# Reading a Basic Groove: A Minibinder Against an HxlR-Family Regulator

The target is a transcriptional regulator of the HxlR family from Sulfobacillus, a family of DNA-binding proteins. The site poses a mixed chemical problem. Much of its surface is basic, which invites acidic side chains, yet greasy and aromatic residues lie between the charges and offer nothing to a carboxylate. A binder must satisfy both, with each group at a workable length.

Target sequence: MESWRDVTCPIQRTAMLFADVYIIMILRDLATGQKRFTELQQAGINPRILSQRLKMLTREGVISRTRFVEKPPRVEYALTPKGLALMPILDALKTFGEKYLPLDDNASSSSSS

Starting binder sequence: MSEEDDREVTDEDLELLERLAARRRERGEMTREEADRPKDEAYDADMRGDPRAFRAVLRRLAR

This is the structural model for those sequences.
């Protein structure tokens, strides 16, 4: 189910763009600047999955590829204006995680009865 | 004219790319940054649907 085009609910259409955590990780990393494929790969995403997700994000106009005129050419990925519009959603995810999904520093909560 | 070079890139081809780049690093023939350049080139070729360019990178890494 890759097509949001037949879905009438706009929240659902947006959620289909965020189908998995790998999309969120790619967008998070691109928020700090344009990146090469191998730089995005450093997050530990399997390159087959990374390639598939970058293809989808490009097709949906969320990211773009820039070929720098160099010898040899260098290619980097960047957020488009559409991709930048997703950043408030990532900010909301971060805020929720910080408030409601905190790291367990020493398991002291698990030791109480 | 090589028809094999025109076949679409498969998951197995992507795995081979990774293995060839890693092999060169393990043998001390390339640094990580040196191996990243051909990998970036190959993944761009796959992204734009150019299997000939992709396989040219594979051949360079296999030498």
């Amino acid at each position: 189910m890759e097509s949001w085009r037949d879905v009438t609910c706009p929240i659902q259409r947006t959620a289909m763009l965020f189908a998995d955590v790998y999309i969120i990780m790619i967008l998070r990393d691109l928020a700090t600047g344009q990146k090469r494929f191998t730089e995005l790969q450093q997050a530990g995403i399997n390159p087959r999955i990374l390639s598939q997700r970058l293809k989808m994000l490009t097709r949906e106009g969320v990211i773009s590829r820039t070929r720098f005129v160099e010898k040899p050419p260098r290619v980097e990925y960047a957020l488009t204006p559409k991709g930048l519009a997703l950043m408030p959603i990532l900010d909301a995810l971060k805020t929720f995680g910080e408030k409601y999904l905190p790291l367990d520093d020493n398991a002291s909560s698990s030791s109480s009865s | 004219m090589s028809e094999e070079d025109d076949r679409e890139v498969t998951d197995e081809d992507l795995e081979l790319l990774e293995r060839l780049a890693a092999r060169r690093r393990e043998r001390g023939e390339m640094t990580r940054e040196e191996a990243d350049r051909p990998k970036d080139e190959a993944y761009d070729a796959d992204m734009r649907g150019d299997p000939r360019a992709f396989r040219a990178v594979l051949r360079r890494l296999a030498r």

The target's charges here are Arg36, Arg48, Lys55, Arg65 and Arg67. Among them lie Phe37, Pro47, Leu54, Val75 and Tyr77, with Thr38, Gln41 and Ser51 as polar partners. The binder, a 63-residue minibinder, meets them mainly with its first two helices. Its Asp11, Asp40, Asp44 and Asp46 form salt bridges, while Tyr43 and Met47 supply nonpolar surface. Structures and binding effects alike are computed estimates, and only experiment could confirm them.

Each design below is compared with the baseline, the best design so far.

## 1. E18H

The mutation replaces an acid on the binder's helix 1 with an imidazole. In the baseline, Glu18 hydrogen-bonds to target Gln41 and packs against target Pro47.

Under the E18H variant, interaction with the target is predicted to be strongly disfavoured, and the baseline stays as it was. The model settles on no reliable placement for the complex, so the contacts of His18 cannot be read and the cause stays open.

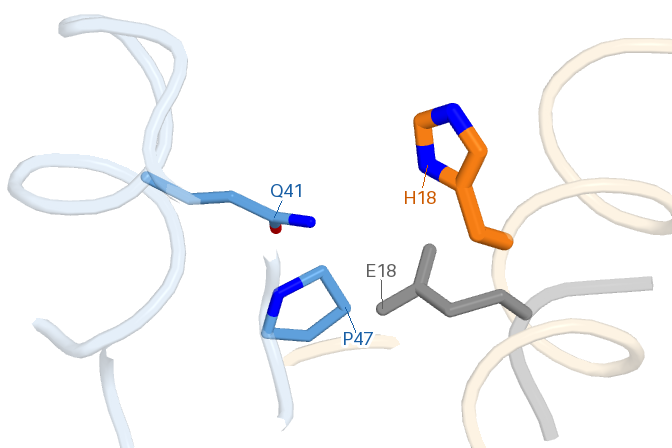
Close-up of E18H with target Gln41 and Pro47; the old side chain is gray, the new one orange and the target's residues blue. These views use one predicted model apiece and draw its polar contacts as dashes; the text follows the consensus of the predictions, so the two can differ.

## 2. R7Q + M47F

Arg7 lies in a loop of the binder and has no steady contact with the target. Met47, on helix 2, packs against target Leu54, Lys55, Arg65 and Tyr77.

Checked in silico, R7Q + M47F looks like a binder upgrade, and the pair becomes the new baseline. Gln7 still touches nothing steadily. Phe47 packs on target Lys55, Thr58 and Arg65, giving up Leu54 and Tyr77. A plausible reason is that an aromatic ring suits a place lined by cationic side chains, though the two mutations are not separated here.

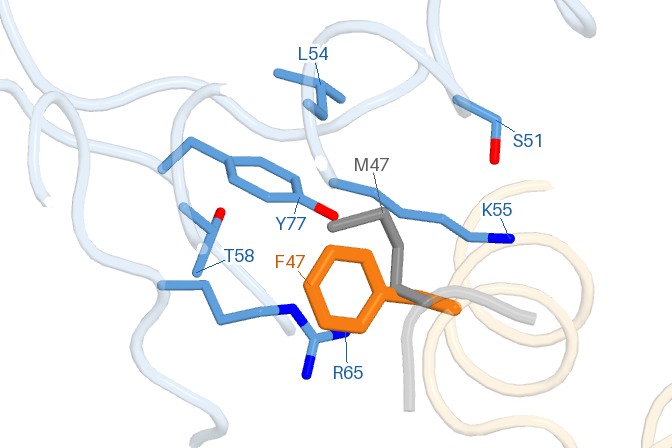
Close-up of M47F with target Ser51, Leu54, Lys55, Thr58, Arg65 and Tyr77.

## 3. R37D

Arg37 sits on the binder's helix 2, at the margin of the interface, where it only grazes target Lys71 and Pro72. The mutation reverses its charge.

Provided R37D is present, the binder's hold on the target is expected to loosen, and the mutation is not kept. Yet Asp37 forms a new salt bridge with target Arg36. The contacts therefore do not explain the result: an added ion pair does not guarantee a better predicted interface.

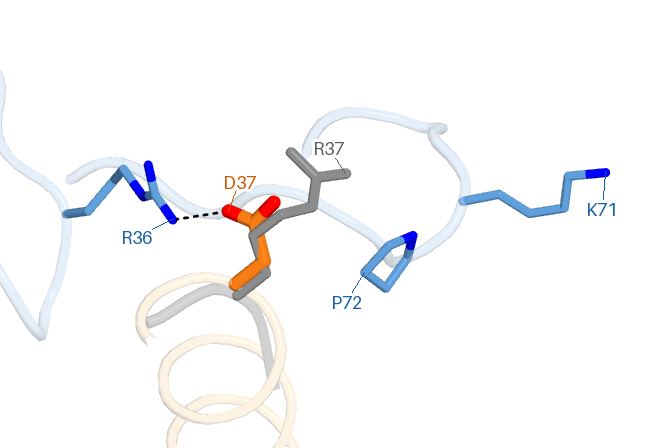
Close-up of R37D with target Arg36, Lys71 and Pro72.

## 4. R24K

Arg24 is on the binder's helix 1 and makes no steady contact with the target. Lysine keeps the positive charge on a slimmer side chain.

Consider R24K: relative to the baseline, the predicted affinity of the binder for the target is raised, and the mutation is carried forward. Lys24 makes no steady contact either, so the interface offers no explanation. Any benefit would have to be indirect.

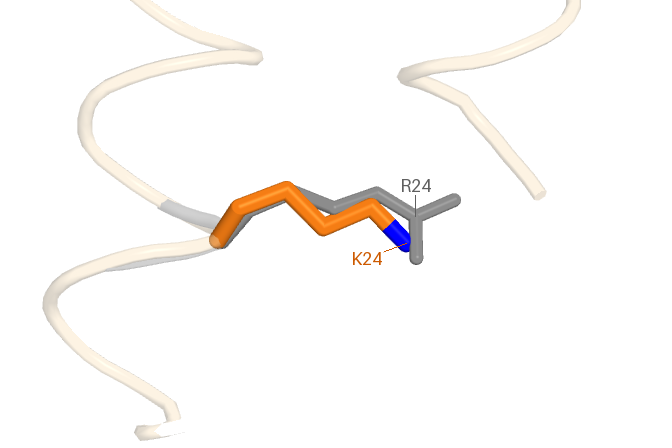
Close-up of R24K, with no target residue close enough to be drawn.

## 5. D11E + K39R + D40E

Three charged residues each keep their sign but change shape. Asp11, on helix 1, packs on target Arg48 and forms a salt bridge with it. On helix 2, Lys39 packs on target Thr38 and hydrogen-bonds to Gln41. Asp40 packs on target Arg36 and Thr38, pairs with Arg36, and hydrogen-bonds to Thr38 and to the backbone of Phe37 and Thr38.

Under the D11E + K39R + D40E variant, interaction with the target is predicted to be strongly disfavoured, and the baseline stands. Glu11 keeps both contacts, but Arg39 no longer packs on Thr38, and Glu40 loses the hydrogen bond to the Phe37 backbone. Elsewhere, binder Glu18 loses Gln41 and Asp46 loses its hydrogen bond to Ser51. The bulkier side chains may upset a closely fitted polar network, but no single mutation can be blamed.

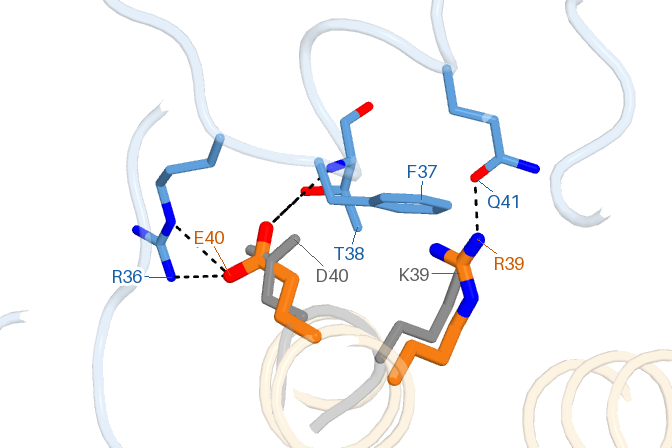
Close-up of D40E and K39R with target Arg36, Phe37, Thr38 and Gln41.

## 6. D11E + E18R + R32E

Asp11 again starts with packing and a salt bridge at target Arg48. Glu18 holds Gln41 and packs on Pro47. Arg32, on helix 2, only brushes target Gln42.

Checked in silico, D11E + E18R + R32E looks like a binder downgrade, and it is set aside. Glu11 still packs on Arg48 but loses the salt bridge, while Arg18 and Glu32 have no steady contacts. Binder Val9 gains a backbone hydrogen bond to Arg48, and Tyr43 gains contact with Thr38 and Gln41. Against that, Lys39 loses Gln41, Asp40 loses the Phe37 backbone and Asp46 loses its salt bridge with Lys55. Placing a cation at position 18, near a basic surface, may contribute.

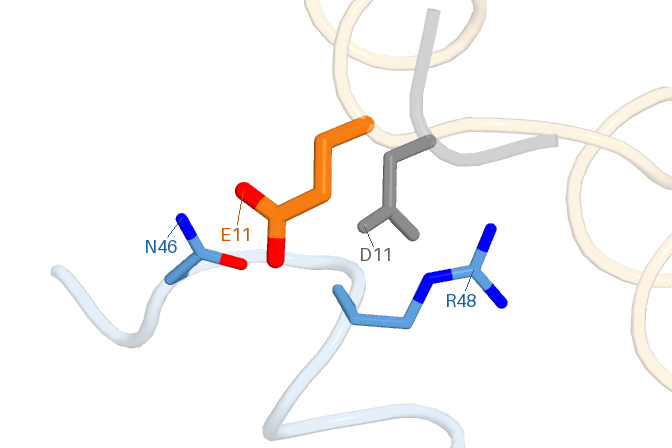
Close-up of D11E with target Asn46 and Arg48.

## 7. A21G + D36N

Ala21 lies on helix 1 without steady target contact. Asp36, on helix 2, packs on target Thr38. Asparagine is close to aspartate in size but carries no charge.

Provided A21G + D36N is present, the binder's hold on the target is expected to loosen, so the baseline is unchanged. Asn36 still packs on Thr38, and Gly21 touches nothing steadily. The contacts do not account for the loss. Glycine generally makes helices more flexible, which could matter here, but the pair leaves this untested.

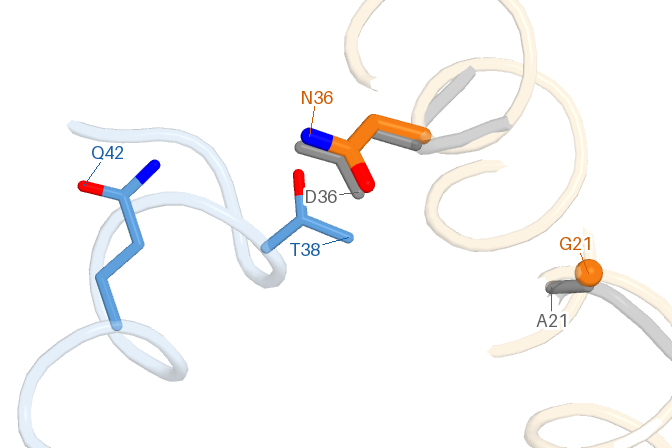
Close-up of D36N and A21G with target Thr38 and Gln42.

## 8. E18I + D44E

Glu18 contributes its hydrogen bond to Gln41 and its packing on Pro47. Asp44, on helix 2, forms salt bridges with target Arg65 and Arg67 and packs on Val75.

Consider E18I + D44E: relative to the baseline, the predicted affinity of the binder for the target is lowered by a wide margin, and neither mutation is kept. Ile18 still packs on Pro47 but cannot hydrogen-bond to Gln41 through its side chain. Glu44 keeps Arg65 and Val75 but loses Arg67. Tyr43 gains contacts with Thr38 and Gln41, while Asp46 loses Lys55, Phe47 loses Thr58 and binder Arg48 loses its packing on target Arg67. The loss of polar contacts is a likely factor, shared between the two mutations.

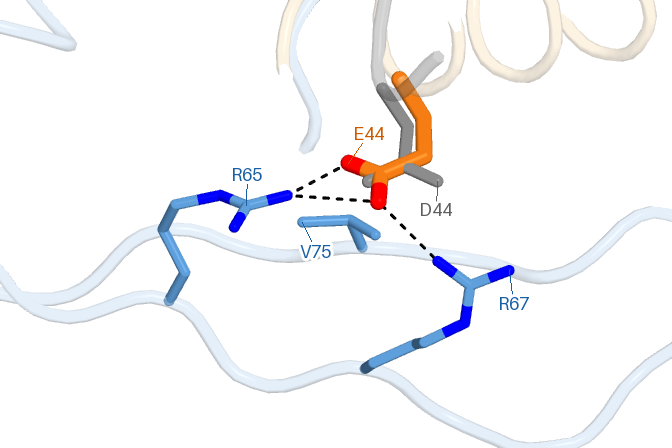
Close-up of D44E with target Arg65, Arg67 and Val75.

## 9. D11S + E41D

Asp11 packs on target Arg48 and pairs with its charge. Glu41, on helix 2, packs on target Pro72.

Under the D11S + E41D variant, interaction with the target is predicted to be strongly disfavoured, and the baseline remains. Ser11 makes only marginal contact with Arg48, and the shorter Asp41 no longer reaches a steady contact. Binder Arg37 takes up packing on Pro72, while binder Arg48 loses its packing on target Arg67. Serine has no negative charge to offer an arginine, which probably hurts, although E41D may share the cost.

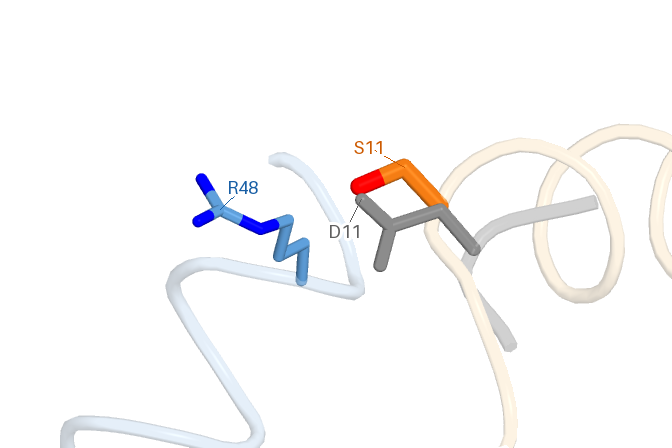
Close-up of D11S with target Arg48.

## 10. D11E + D36H

Asp11 has its packing and salt bridge at target Arg48, and Asp36 packs on Thr38. One mutation lengthens an acid; the other swaps an acid for a ring.

Checked in silico, D11E + D36H looks like a severe binder downgrade, and it is dropped. Glu11 retains both contacts with Arg48, and His36 packs on target Arg36 as well as Thr38. On paper nothing is lost, so the listed contacts do not explain the fall.

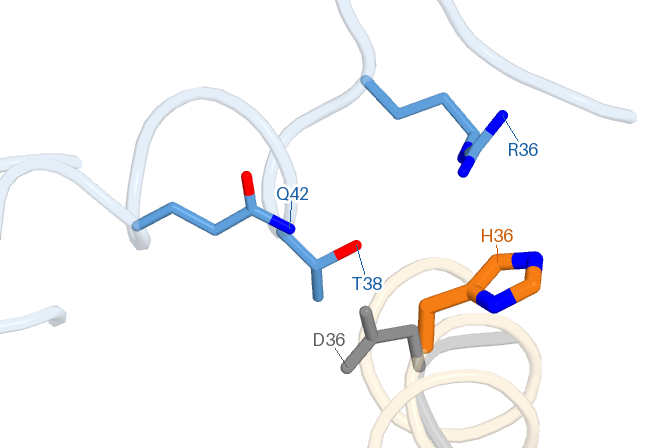
Close-up of D36H with target Arg36, Thr38 and Gln42.

## 11. E26R

Glu26 is on the binder's helix 1, without steady target contact. The mutation reverses its charge.

Provided E26R is present, the binder's hold on the target is expected to stay about the same, and the baseline is retained. Arg26 also makes no steady contact, which fits a position with little direct role in binding.

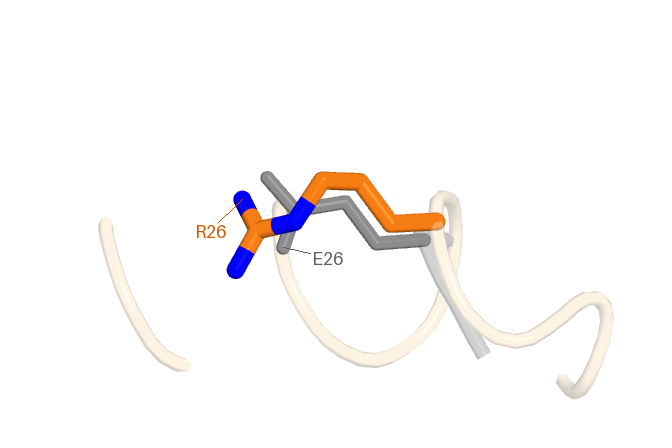
Close-up of E26R, with no target residue close enough to be drawn.

## 12. D46Y + F47M + P51A

Asp46, on helix 2, hydrogen-bonds to target Ser51 and pairs with Lys55. Its neighbour Phe47 packs on Lys55, Thr58 and Arg65. Pro51, on helix 3, has no steady target contact.

Consider D46Y + F47M + P51A: relative to the baseline, the predicted affinity of the binder for the target is lowered, and the trio is not kept. Tyr46 packs on target Arg48 and Ser51. Met47 shifts to Phe37, Ser51, Leu54 and Lys55, and Ala51 touches nothing steadily. Elsewhere, Glu18 loses Pro47, Lys39 loses Gln41 and Asp44 loses Arg67. The large tyrosine may disturb its surroundings, but the three mutations cannot be told apart.

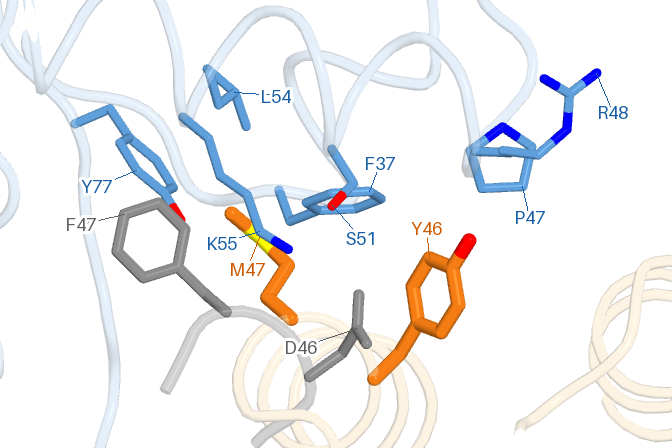
Close-up of F47M and D46Y with target Phe37, Pro47, Arg48, Ser51, Leu54, Lys55 and Tyr77.

## 13. L14I + D36N + D46L

Leu14, on helix 1, packs on target Arg48. Asp36 packs on Thr38, and Asp46 holds Ser51 by a hydrogen bond and Lys55 by a salt bridge. Two acids thus become neutral.

Under the L14I + D36N + D46L variant, interaction with the target is predicted to be favoured, and all three mutations enter the new baseline. Ile14 packs on Pro47 as well as Arg48, and Asn36 stays on Thr38. Leu46 packs on Ser51, giving up both polar contacts. Val9 gains a backbone hydrogen bond to target Arg48, and Phe47 gains Leu54. Asp11 keeps its salt bridge but not its packing, and binder Arg48 now lies near the like charge of Arg65. Added nonpolar contact may outweigh the lost ion pair, with the credit undivided.

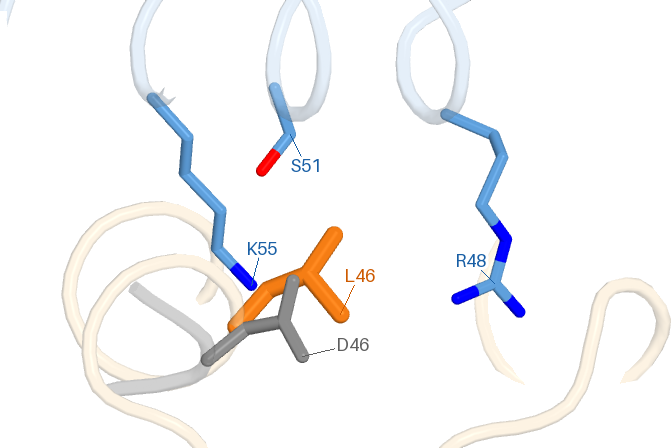
Close-up of D46L with target Arg48, Ser51 and Lys55.

## 14. D40P + Y43F

Asp40 retains its dense set of contacts: the salt bridge with target Arg36 and hydrogen bonds to Thr38 and to the backbone of Phe37 and Thr38. Tyr43, also on helix 2, packs on Phe37 and Pro47.

Checked in silico, D40P + Y43F looks like a severe binder downgrade, and the baseline holds. No dependable placement emerges, so the new contacts cannot be judged. Proline removes the acid and tends to disrupt a helix, which is a likely cause, though Y43F is not tested separately.

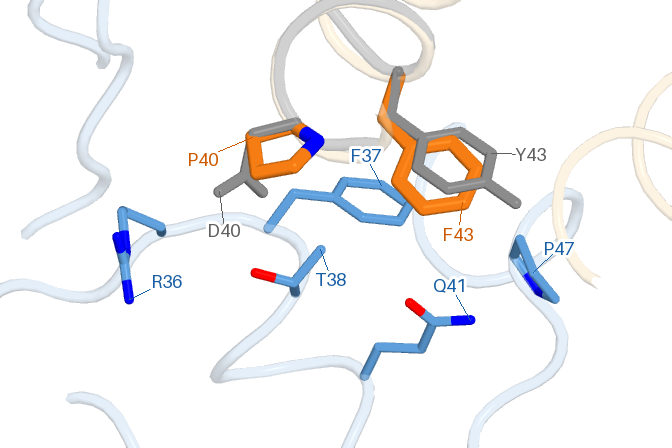
Close-up of D40P and Y43F, the variant laid onto the earlier design's pose, with target Arg36, Phe37, Thr38, Gln41 and Pro47.

## 15. D11E

Here the mutation stands alone. Asp11 forms a salt bridge with target Arg48.

Provided D11E is present, the binder's hold on the target is expected to loosen greatly, and aspartate stays. Glu11 keeps the salt bridge and even packs on Arg48, so the contacts do not reveal the problem. The longer side chain may fit less well.

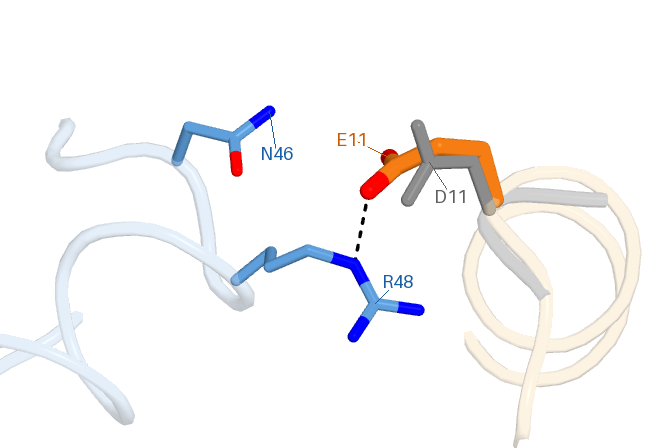
Close-up of D11E with target Asn46 and Arg48.

## 16. F47L

Phe47 packs on target Leu54, Lys55, Thr58 and Arg65. Leucine is also nonpolar, but smaller and without a ring.

Consider F47L: relative to the baseline, the predicted affinity of the binder for the target is lowered, and phenylalanine is kept. Leu47 packs on Leu54, Lys55 and Tyr77, losing Thr58 and Arg65, and Lys39 loses its hydrogen bond to Gln41. The missing aromatic surface beside Arg65 is a reasonable explanation.

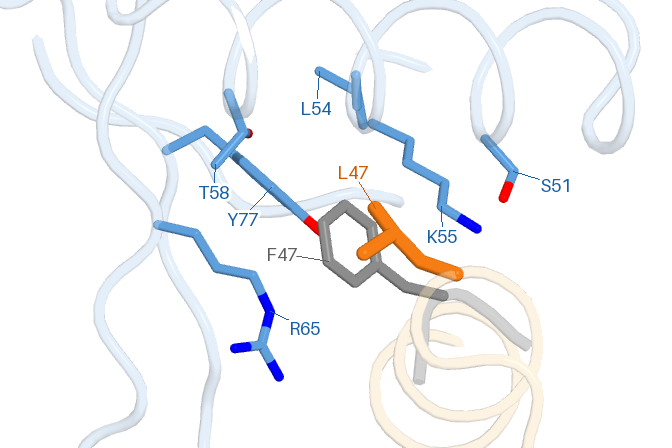
Close-up of F47L with target Ser51, Leu54, Lys55, Thr58, Arg65 and Tyr77.

## The final design

The best design overall is the baseline set by L14I + D36N + D46L, which also carries R7Q, R24K and M47F. It is predicted to bind far better than the starting design.

Final binder sequence: MSEEDDQEVTDEDIELLERLAARKRERGEMTREEANRPKDEAYDALFRGDPRAFRAVLRRLAR

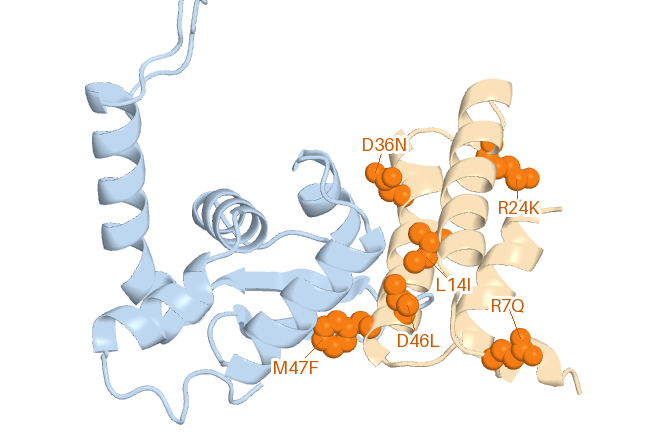
The whole final complex, with the target pale blue, the binder pale orange and the side chains that differ from the start as orange spheres.

## What this target wants from a binder

The predictions favor short acids at precise places. Position 11 calls for aspartate facing target Arg48: glutamate is strongly disfavoured even alone, and serine fares badly alongside E41D. Aspartate also looks best at position 40, against Arg36 and Thr38, and at position 44, against Arg65 and Arg67, though their replacements were tried only in combination. At position 18, glutamate suits Gln41 and Pro47; histidine alone is strongly disfavoured, and arginine and isoleucine appear only in losing groups.

Between the charges, the site wants nonpolar surface. Phenylalanine at position 47 is favored over leucine in a direct test, and over methionine in combined ones. Leucine at position 46 and isoleucine at position 14 belong to a favorable trio, so their separate worth is unknown. Asparagine at position 36 is part of that trio too, but also of a losing pair.

What to avoid is lengthening an acid merely because its salt bridge survives, adding an acid at position 37 for the sake of a new one, or risking proline in helix 2. Away from the contacts, position 26 tolerates a charge reversal, while lysine at position 24 is favored for reasons the interface does not show.